Interviewer: The target is a TrkA C-terminal domain-containing protein from Streptomyces, possibly just one domain of it: MARCAGFDYALVRTVAPDLVTSIPLGRGQVRSKYGVTVVGIERPGEDFTYATAETVVQKGVVIVVTGKTHAVETFAELS

The binder is a nanobody, numbered sequentially along its chain, and it starts as: EVQLVESGGGVVQPGGSLRLSCVASRILYDDDLMAWYRQTPGNQRDWLATIGEGDTTDYADSVKGRFTVSRDNAKNTVYLQMNSLRPEDTALYYCRDLSYNYWGQGTLVTVSS

Predicted complex (target, then binder):
Amino acid sequence: MARCAGFDYALVRTVAPDLVTSIPLGRGQVRSKYGVTVVGIERPGEDFTYATAETVVQKGVVIVVTGKTHAVETFAELS
Amino acid sequence: EVQLVESGGGVVQPGGSLRLSCVASRILYDDDLMAWYRQTPGNQRDWLATIGEGDTTDYADSVKGRFTVSRDNAKNTVYLQMNSLRPEDTALYYCRDLSYNYWGQGTLVTVSS
């Protein structure tokens, strides 16, 4: 888990929880339900790419999320 | 464990209408997020519509204006009203409970002459 020291916020890589897959990120209420923002996607063998509200994440894809530390830790445990 | 049972699929002519139902085995609350998807052979499930808190709805561009999602929480049921059906709407239609990540088994809609 990578995060900035001294902040109440974290930036974490996690395998996308099933609940956020197969729906555009902006349509799944990810921020309102989980308190996190998906900022990027890392597919195997590919560089980081930025996420948008129209991005659809498939099962098994790694995402990068940010938010308050507790929210991010809780979100990462959904996997 | 939540079970979702879709029904209302069938064969309909182009331009016709169908109403799909999804009955949940649990109490549905206003803040539950429920969605409809469809799948054609060889493709991933496509998101179509979502209904959430305050009966707030959202739709994929491909169905906006033709499909309407609604629900009756007293009956633990979500509906998809499909109007102006086209042959390309032929698919297996799924209900999804986004609060607990459960899927139904699907109901087949065929739009054909």

How does it sit on the target?

Designer: The predictions cannot place it with any confidence. All structures and binding effects here, however believable, are computed rather than measured.

Interviewer: What does T50S, in the binder's CDR2 loop, do?

Designer: It ranks better and becomes the best design so far. Serine keeps threonine's hydroxyl and drops its methyl group. The binder now has a credible placement, but S50 makes no consistent contact with the target, so direct contacts don't explain the gain.

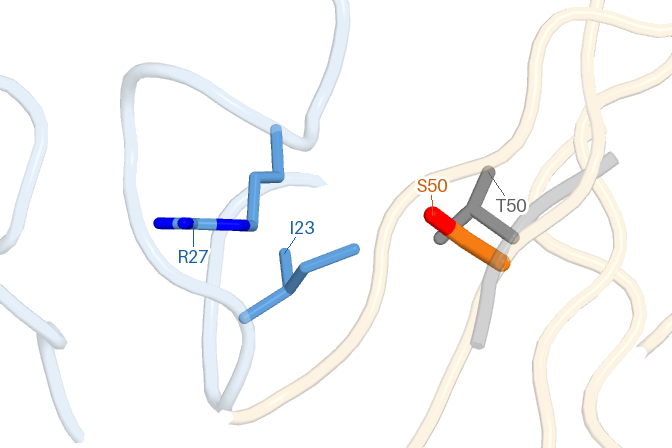
T50S is shown with target I23 and R27, with the old side chain in gray, the new one in orange and target residues in blue. Here and below, any dashes link polar atoms that lie close in one sampled model; a bond that most other predictions lack is treated as absent in the text.

Interviewer: With S50 kept, what about N101V in CDR3?

Designer: That variant is predicted to bind far more weakly. The binder's N101 rests against target D18 and L19, and with valine the complex has no reliable arrangement. A polar amide probably suits the charged D18 better than a branched hydrocarbon does.

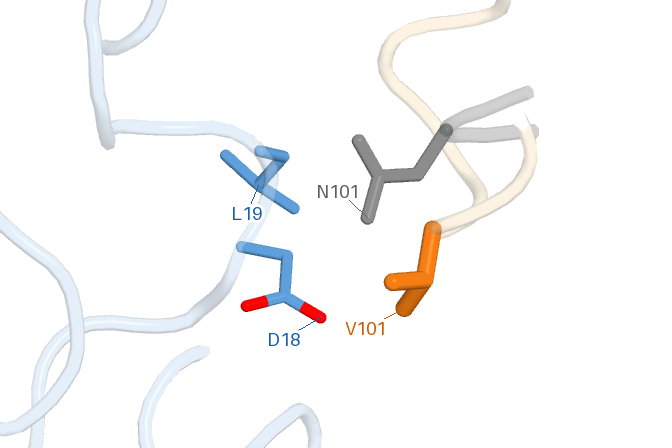
N101V is shown with target D18 and L19.

Interviewer: And E53R together with D58H, both in CDR2?

Designer: The pair ranks far worse. Beforehand, the binder's E53 only grazes target Q29, while its D58 lies against target R27 and forms a salt bridge, a pairing of opposite charges. Afterward the placement is uncertain. Removing two negative charges and adding a positive one may be unfavorable near an arginine, but neither edit can be blamed alone.

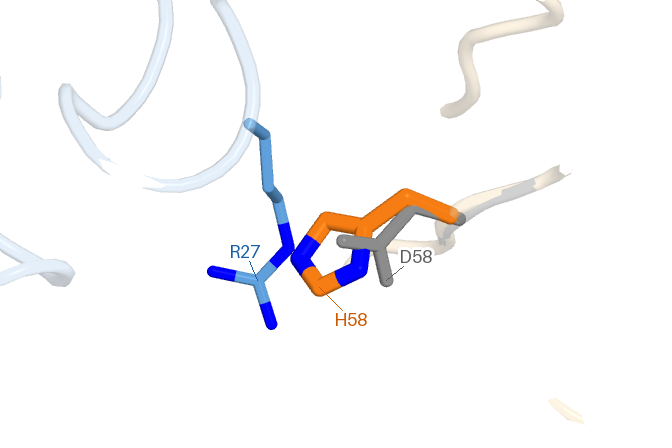
D58H is shown with target R27, with the variant laid onto the earlier design's pose.

Interviewer: How does R96N in CDR3 fare?

Designer: It is expected to hurt, so arginine stays. The binder's R96 hydrogen bonds to the backbone of target D18 and T21, whereas the variant finds no convincing fit. Asparagine can donate hydrogen bonds too, but is probably too short to reach the same partners.

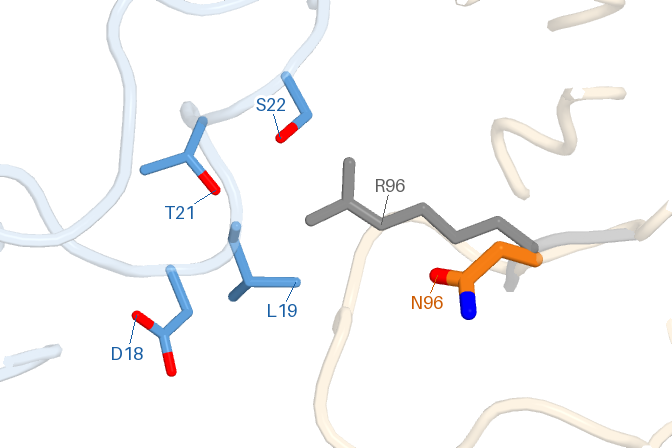
R96N is overlaid on the earlier design's pose, with target D18, L19, T21 and S22.

Interviewer: What happens with L98V and S99P, further along that loop?

Designer: Together they are predicted to bind more tightly, and both join the best design so far. The binder's L98 has a backbone hydrogen bond to target K33, while V98 instead nestles against the hydrophobic target L19. Position 99 only brushes target L19 and K33, as serine or proline.

Elsewhere, binder D31 and E53 gain backbone hydrogen bonds to target K33 and Q29 respectively, and binder R96 gains a hydrogen bond to target T21. Binder N101 loses its contact with target L19. A stiffer loop may be reseating the interface, though the credit can't be divided between the edits.

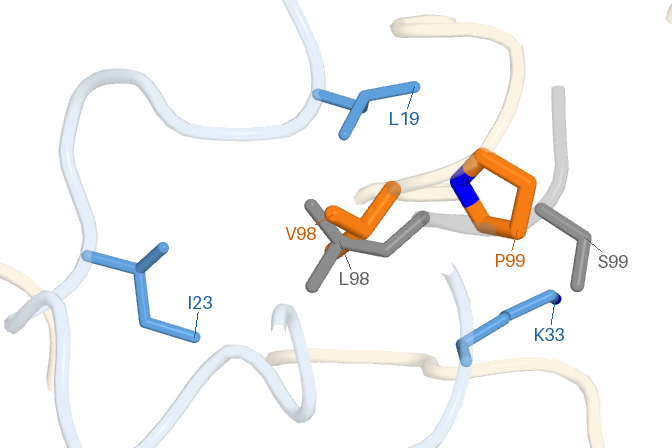
L98V and S99P are shown with target L19, I23 and K33.

Interviewer: Suppose that proline then changes, with P99L?

Designer: The ranking is about the same, and proline is retained. The binder's P99 skims target L19 and K33, and leucine skims target L19 and Y34. With so little contact either way, the position seems to have some freedom, and the proline ring does not appear essential.

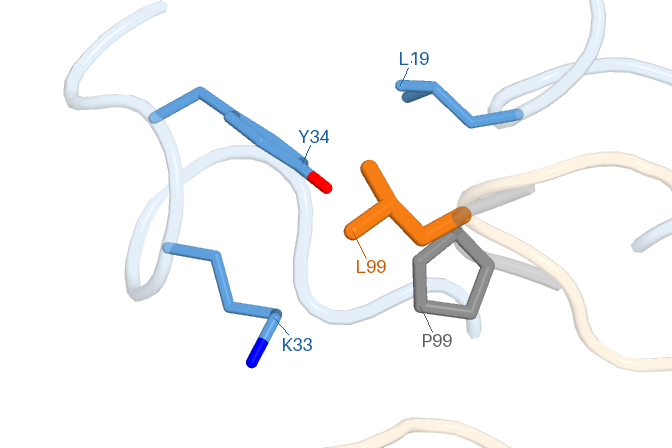
P99L is shown with target L19, K33 and Y34.

Interviewer: What about Y29L, in CDR1?

Designer: It is expected to help and is carried forward. Neither the aromatic tyrosine nor the smaller leucine stays in contact with the target, and the backbone hydrogen bond from binder D31 to target K33 disappears. The contacts don't account for this result, although an effect on the loop's shape is possible.

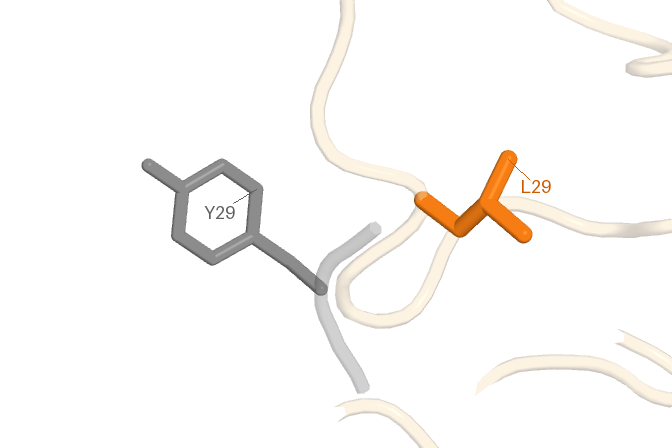
Y29L is shown with the old binder laid onto the new pose and no target residue close enough to draw.

Interviewer: Staying in CDR1, how does L33I compare?

Designer: It ranks far worse than the best design so far. The binder's L33 sits against target G28, and isoleucine keeps that contact while adding target Q29, so no loss of contact explains it. Isoleucine branches closer to the backbone, which may fit this spot poorly despite its equal size.

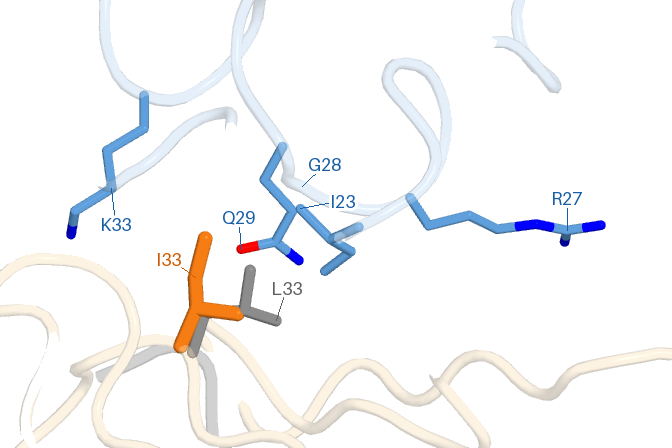
L33I is shown with target I23, R27, G28, Q29 and K33.

Interviewer: And L33G at the same position?

Designer: Predicted binding is much weaker, so leucine remains. Glycine removes the side chain that covers target G28, and the binder no longer has a clear placement. Taken with isoleucine, this suggests that both the bulk and the shape of leucine matter.

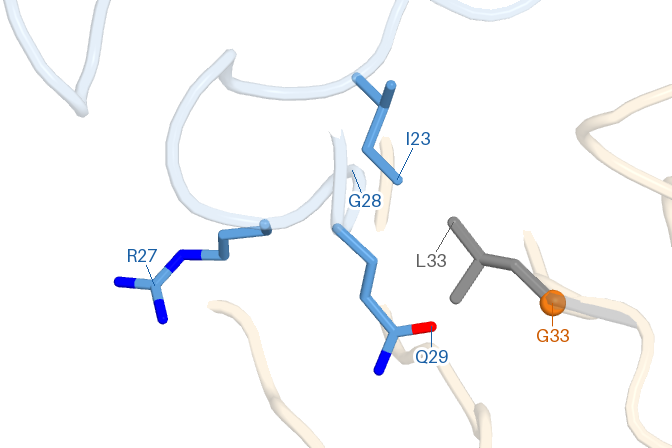
L33G is overlaid on the earlier design's pose, with target I23, R27, G28 and Q29.

Interviewer: What comes of combining G52S in CDR2 with P99G in CDR3?

Designer: The combination is expected to hurt badly. Binder position 52 goes from a faint contact with target Q29 to a hydrogen bond with it. Binder P99 lightly touches target L19, K33 and Y34, and glycine keeps only the touches on L19 and Y34. Glycine may loosen CDR3, or serine may disturb CDR2, but this variant can't separate the two.

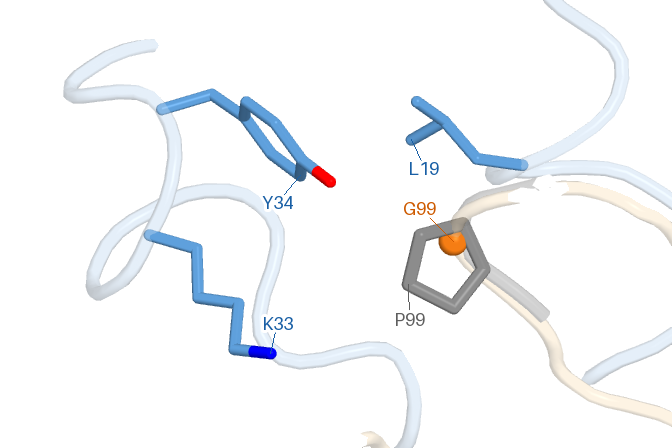
P99G is shown with target L19, K33 and Y34.

Interviewer: How about D58W on its own?

Designer: That ranks far worse. Aspartate offers target R27 both close contact and an opposite charge, and with tryptophan the binder's position becomes doubtful. An aromatic ring can stack against arginine, but here it seems a poor substitute for the salt bridge.

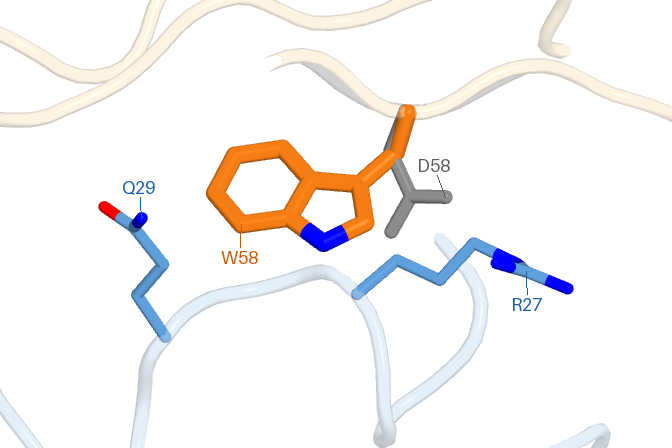
D58W is overlaid on the earlier design's pose, with target R27 and Q29.

Interviewer: What if S50W comes with N101R?

Designer: The variant is predicted to bind much more weakly. In the best design so far, binder S50 just reaches target R27, and binder N101 lies against target D18 and hydrogen bonds to it. The variant has no dependable pose. Arginine could in principle pair with D18, but both replacements are much larger, and either might crowd the interface.

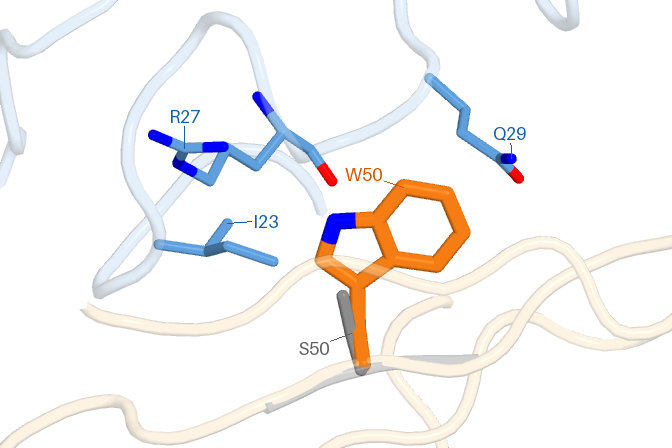
S50W is overlaid on the earlier design's pose, with target I23, R27 and Q29.

Interviewer: Back at position 58, what does D58F do?

Designer: It is expected to hurt a great deal. Phenylalanine still leans on target R27, as aspartate does, but cannot form the salt bridge. Together with the tryptophan variant, that points to negative charge as the valuable feature of binder D58.

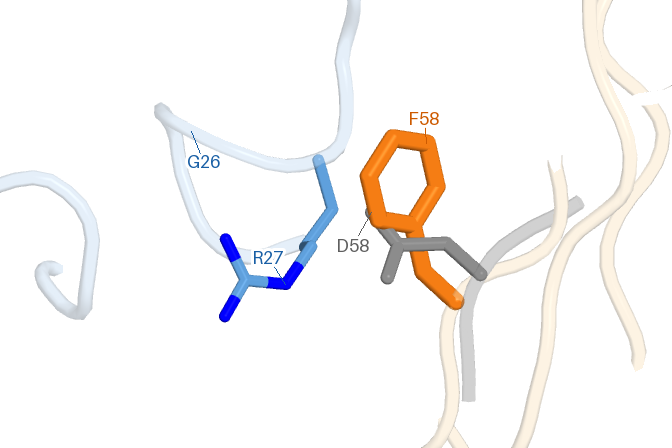
D58F is shown with target G26 and R27.

Interviewer: And S50D with E53S?

Designer: They rank far worse and are dropped. Where binder S50 hardly meets target R27, D50 forms a salt bridge with it and presses against both it and target I23. Binder S53 has no lasting contact, giving up the backbone hydrogen bond that E53 makes to target Q29.

The neighbors shift too. Binder L33 leaves target G28 for I23 and R27, and binder T56 gains a backbone hydrogen bond to R27. Meanwhile, binder W47 loses its contact with that arginine and binder D58 loses its salt bridge. The new acid may compete for R27, although E53S could also be responsible.

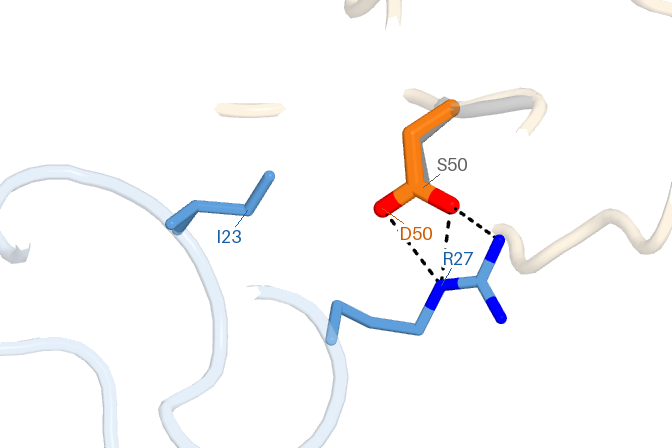
S50D is shown with target I23 and R27, with the old binder laid onto the new pose.

Interviewer: What is the outcome for G52W?

Designer: Binding is predicted to be weaker. The binder's glycine scarcely contacts target Q29, while tryptophan settles against it, as binder L33 now also does. Those added contacts don't explain the decline. Possibly the loop favors glycine's backbone freedom, which would also fit the variant containing G52S.

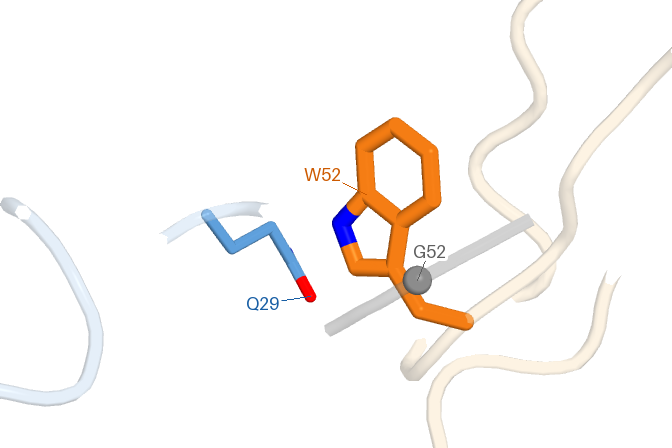
G52W is shown with target Q29.

Interviewer: How does R96Y turn out?

Designer: It ranks far worse. The binder's arginine hydrogen bonds to the target backbone at D18 and T21, and with tyrosine no trustworthy placement emerges. Since neither asparagine nor tyrosine substitutes well, the site probably favors arginine's combination of reach, flexibility and hydrogen bond donors.

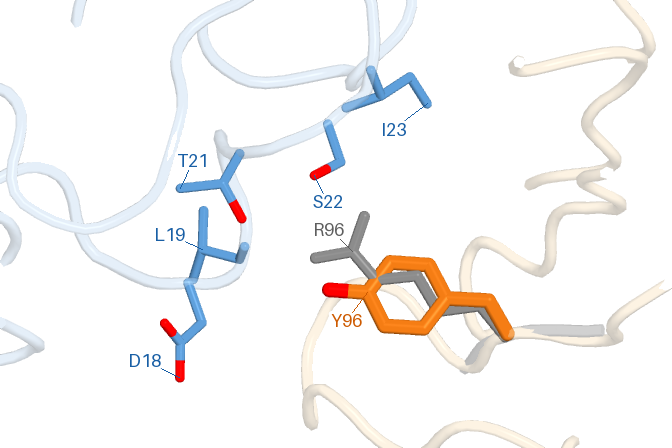
R96Y is overlaid on the earlier design's pose, with target D18, L19, T21, S22 and I23.

Interviewer: And S50F by itself?

Designer: Much weaker binding is predicted. The binder's serine sits at the edge of target R27, and phenylalanine leaves the pose unresolved. There is probably little room here, which agrees with serine outranking threonine and with the poor showing of the variants containing S50W or S50D.

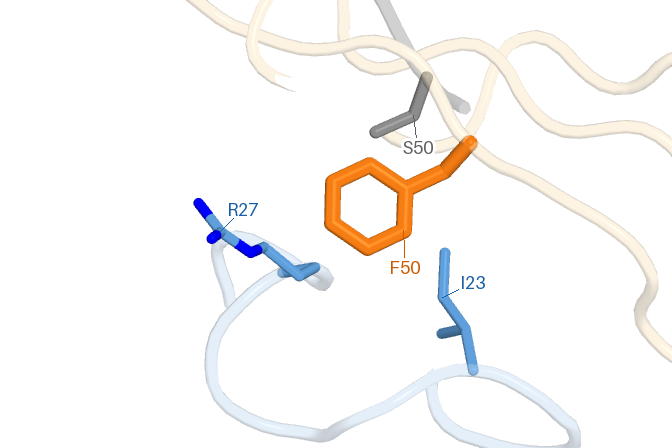
S50F is overlaid with target I23 and R27 in a close-up view.

Interviewer: Which design comes out best overall?

Designer: The one carrying T50S, L98V, S99P and Y29L. It ranks far better than the start, and its interface is predicted with confidence. Its sequence is: EVQLVESGGGVVQPGGSLRLSCVASRILLDDDLMAWYRQTPGNQRDWLASIGEGDTTDYADSVKGRFTVSRDNAKNTVYLQMNSLRPEDTALYYCRDVPYNYWGQGTLVTVSS

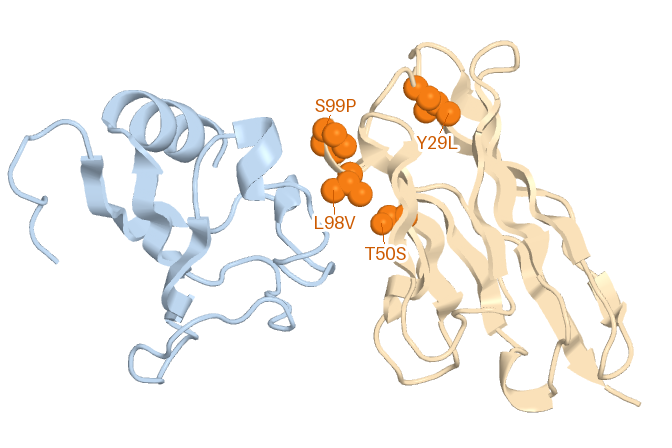
The whole final complex is shown with the target in pale blue, the binder in pale orange and the side chains that differ from the start as orange spheres.

Interviewer: So what does this target want from a binder?

Designer: Around target D18 to T21, the predictions favor a CDR3 with arginine at 96 to hydrogen bond to the backbone and a compact polar asparagine at 101 to meet D18. Binder V98 supplies hydrophobic contact with target L19, though its benefit is seen only alongside S99P.

Around target R27 to Q29, they favor an acidic side chain at binder position 58 for the salt bridge, and leucine at binder position 33 against target G28. Binder E53 adds a backbone hydrogen bond to target Q29.

The binder's framework contributes aromatic residues that no variant tests. Its Y37 lies against target S22 and hydrogen bonds to that residue's backbone, and its W47 covers target I23, P24 and R27.

Elsewhere on the binder, the predictions favor small residues at 50 and 52, prefer leucine to tyrosine at 29, and accept proline or leucine at 99. They argue against bulky rings at 50 or 52, removing the charge at 58, or replacing L33, R96 or N101. Extra contacts, even a new salt bridge, do not by themselves mean tighter predicted binding.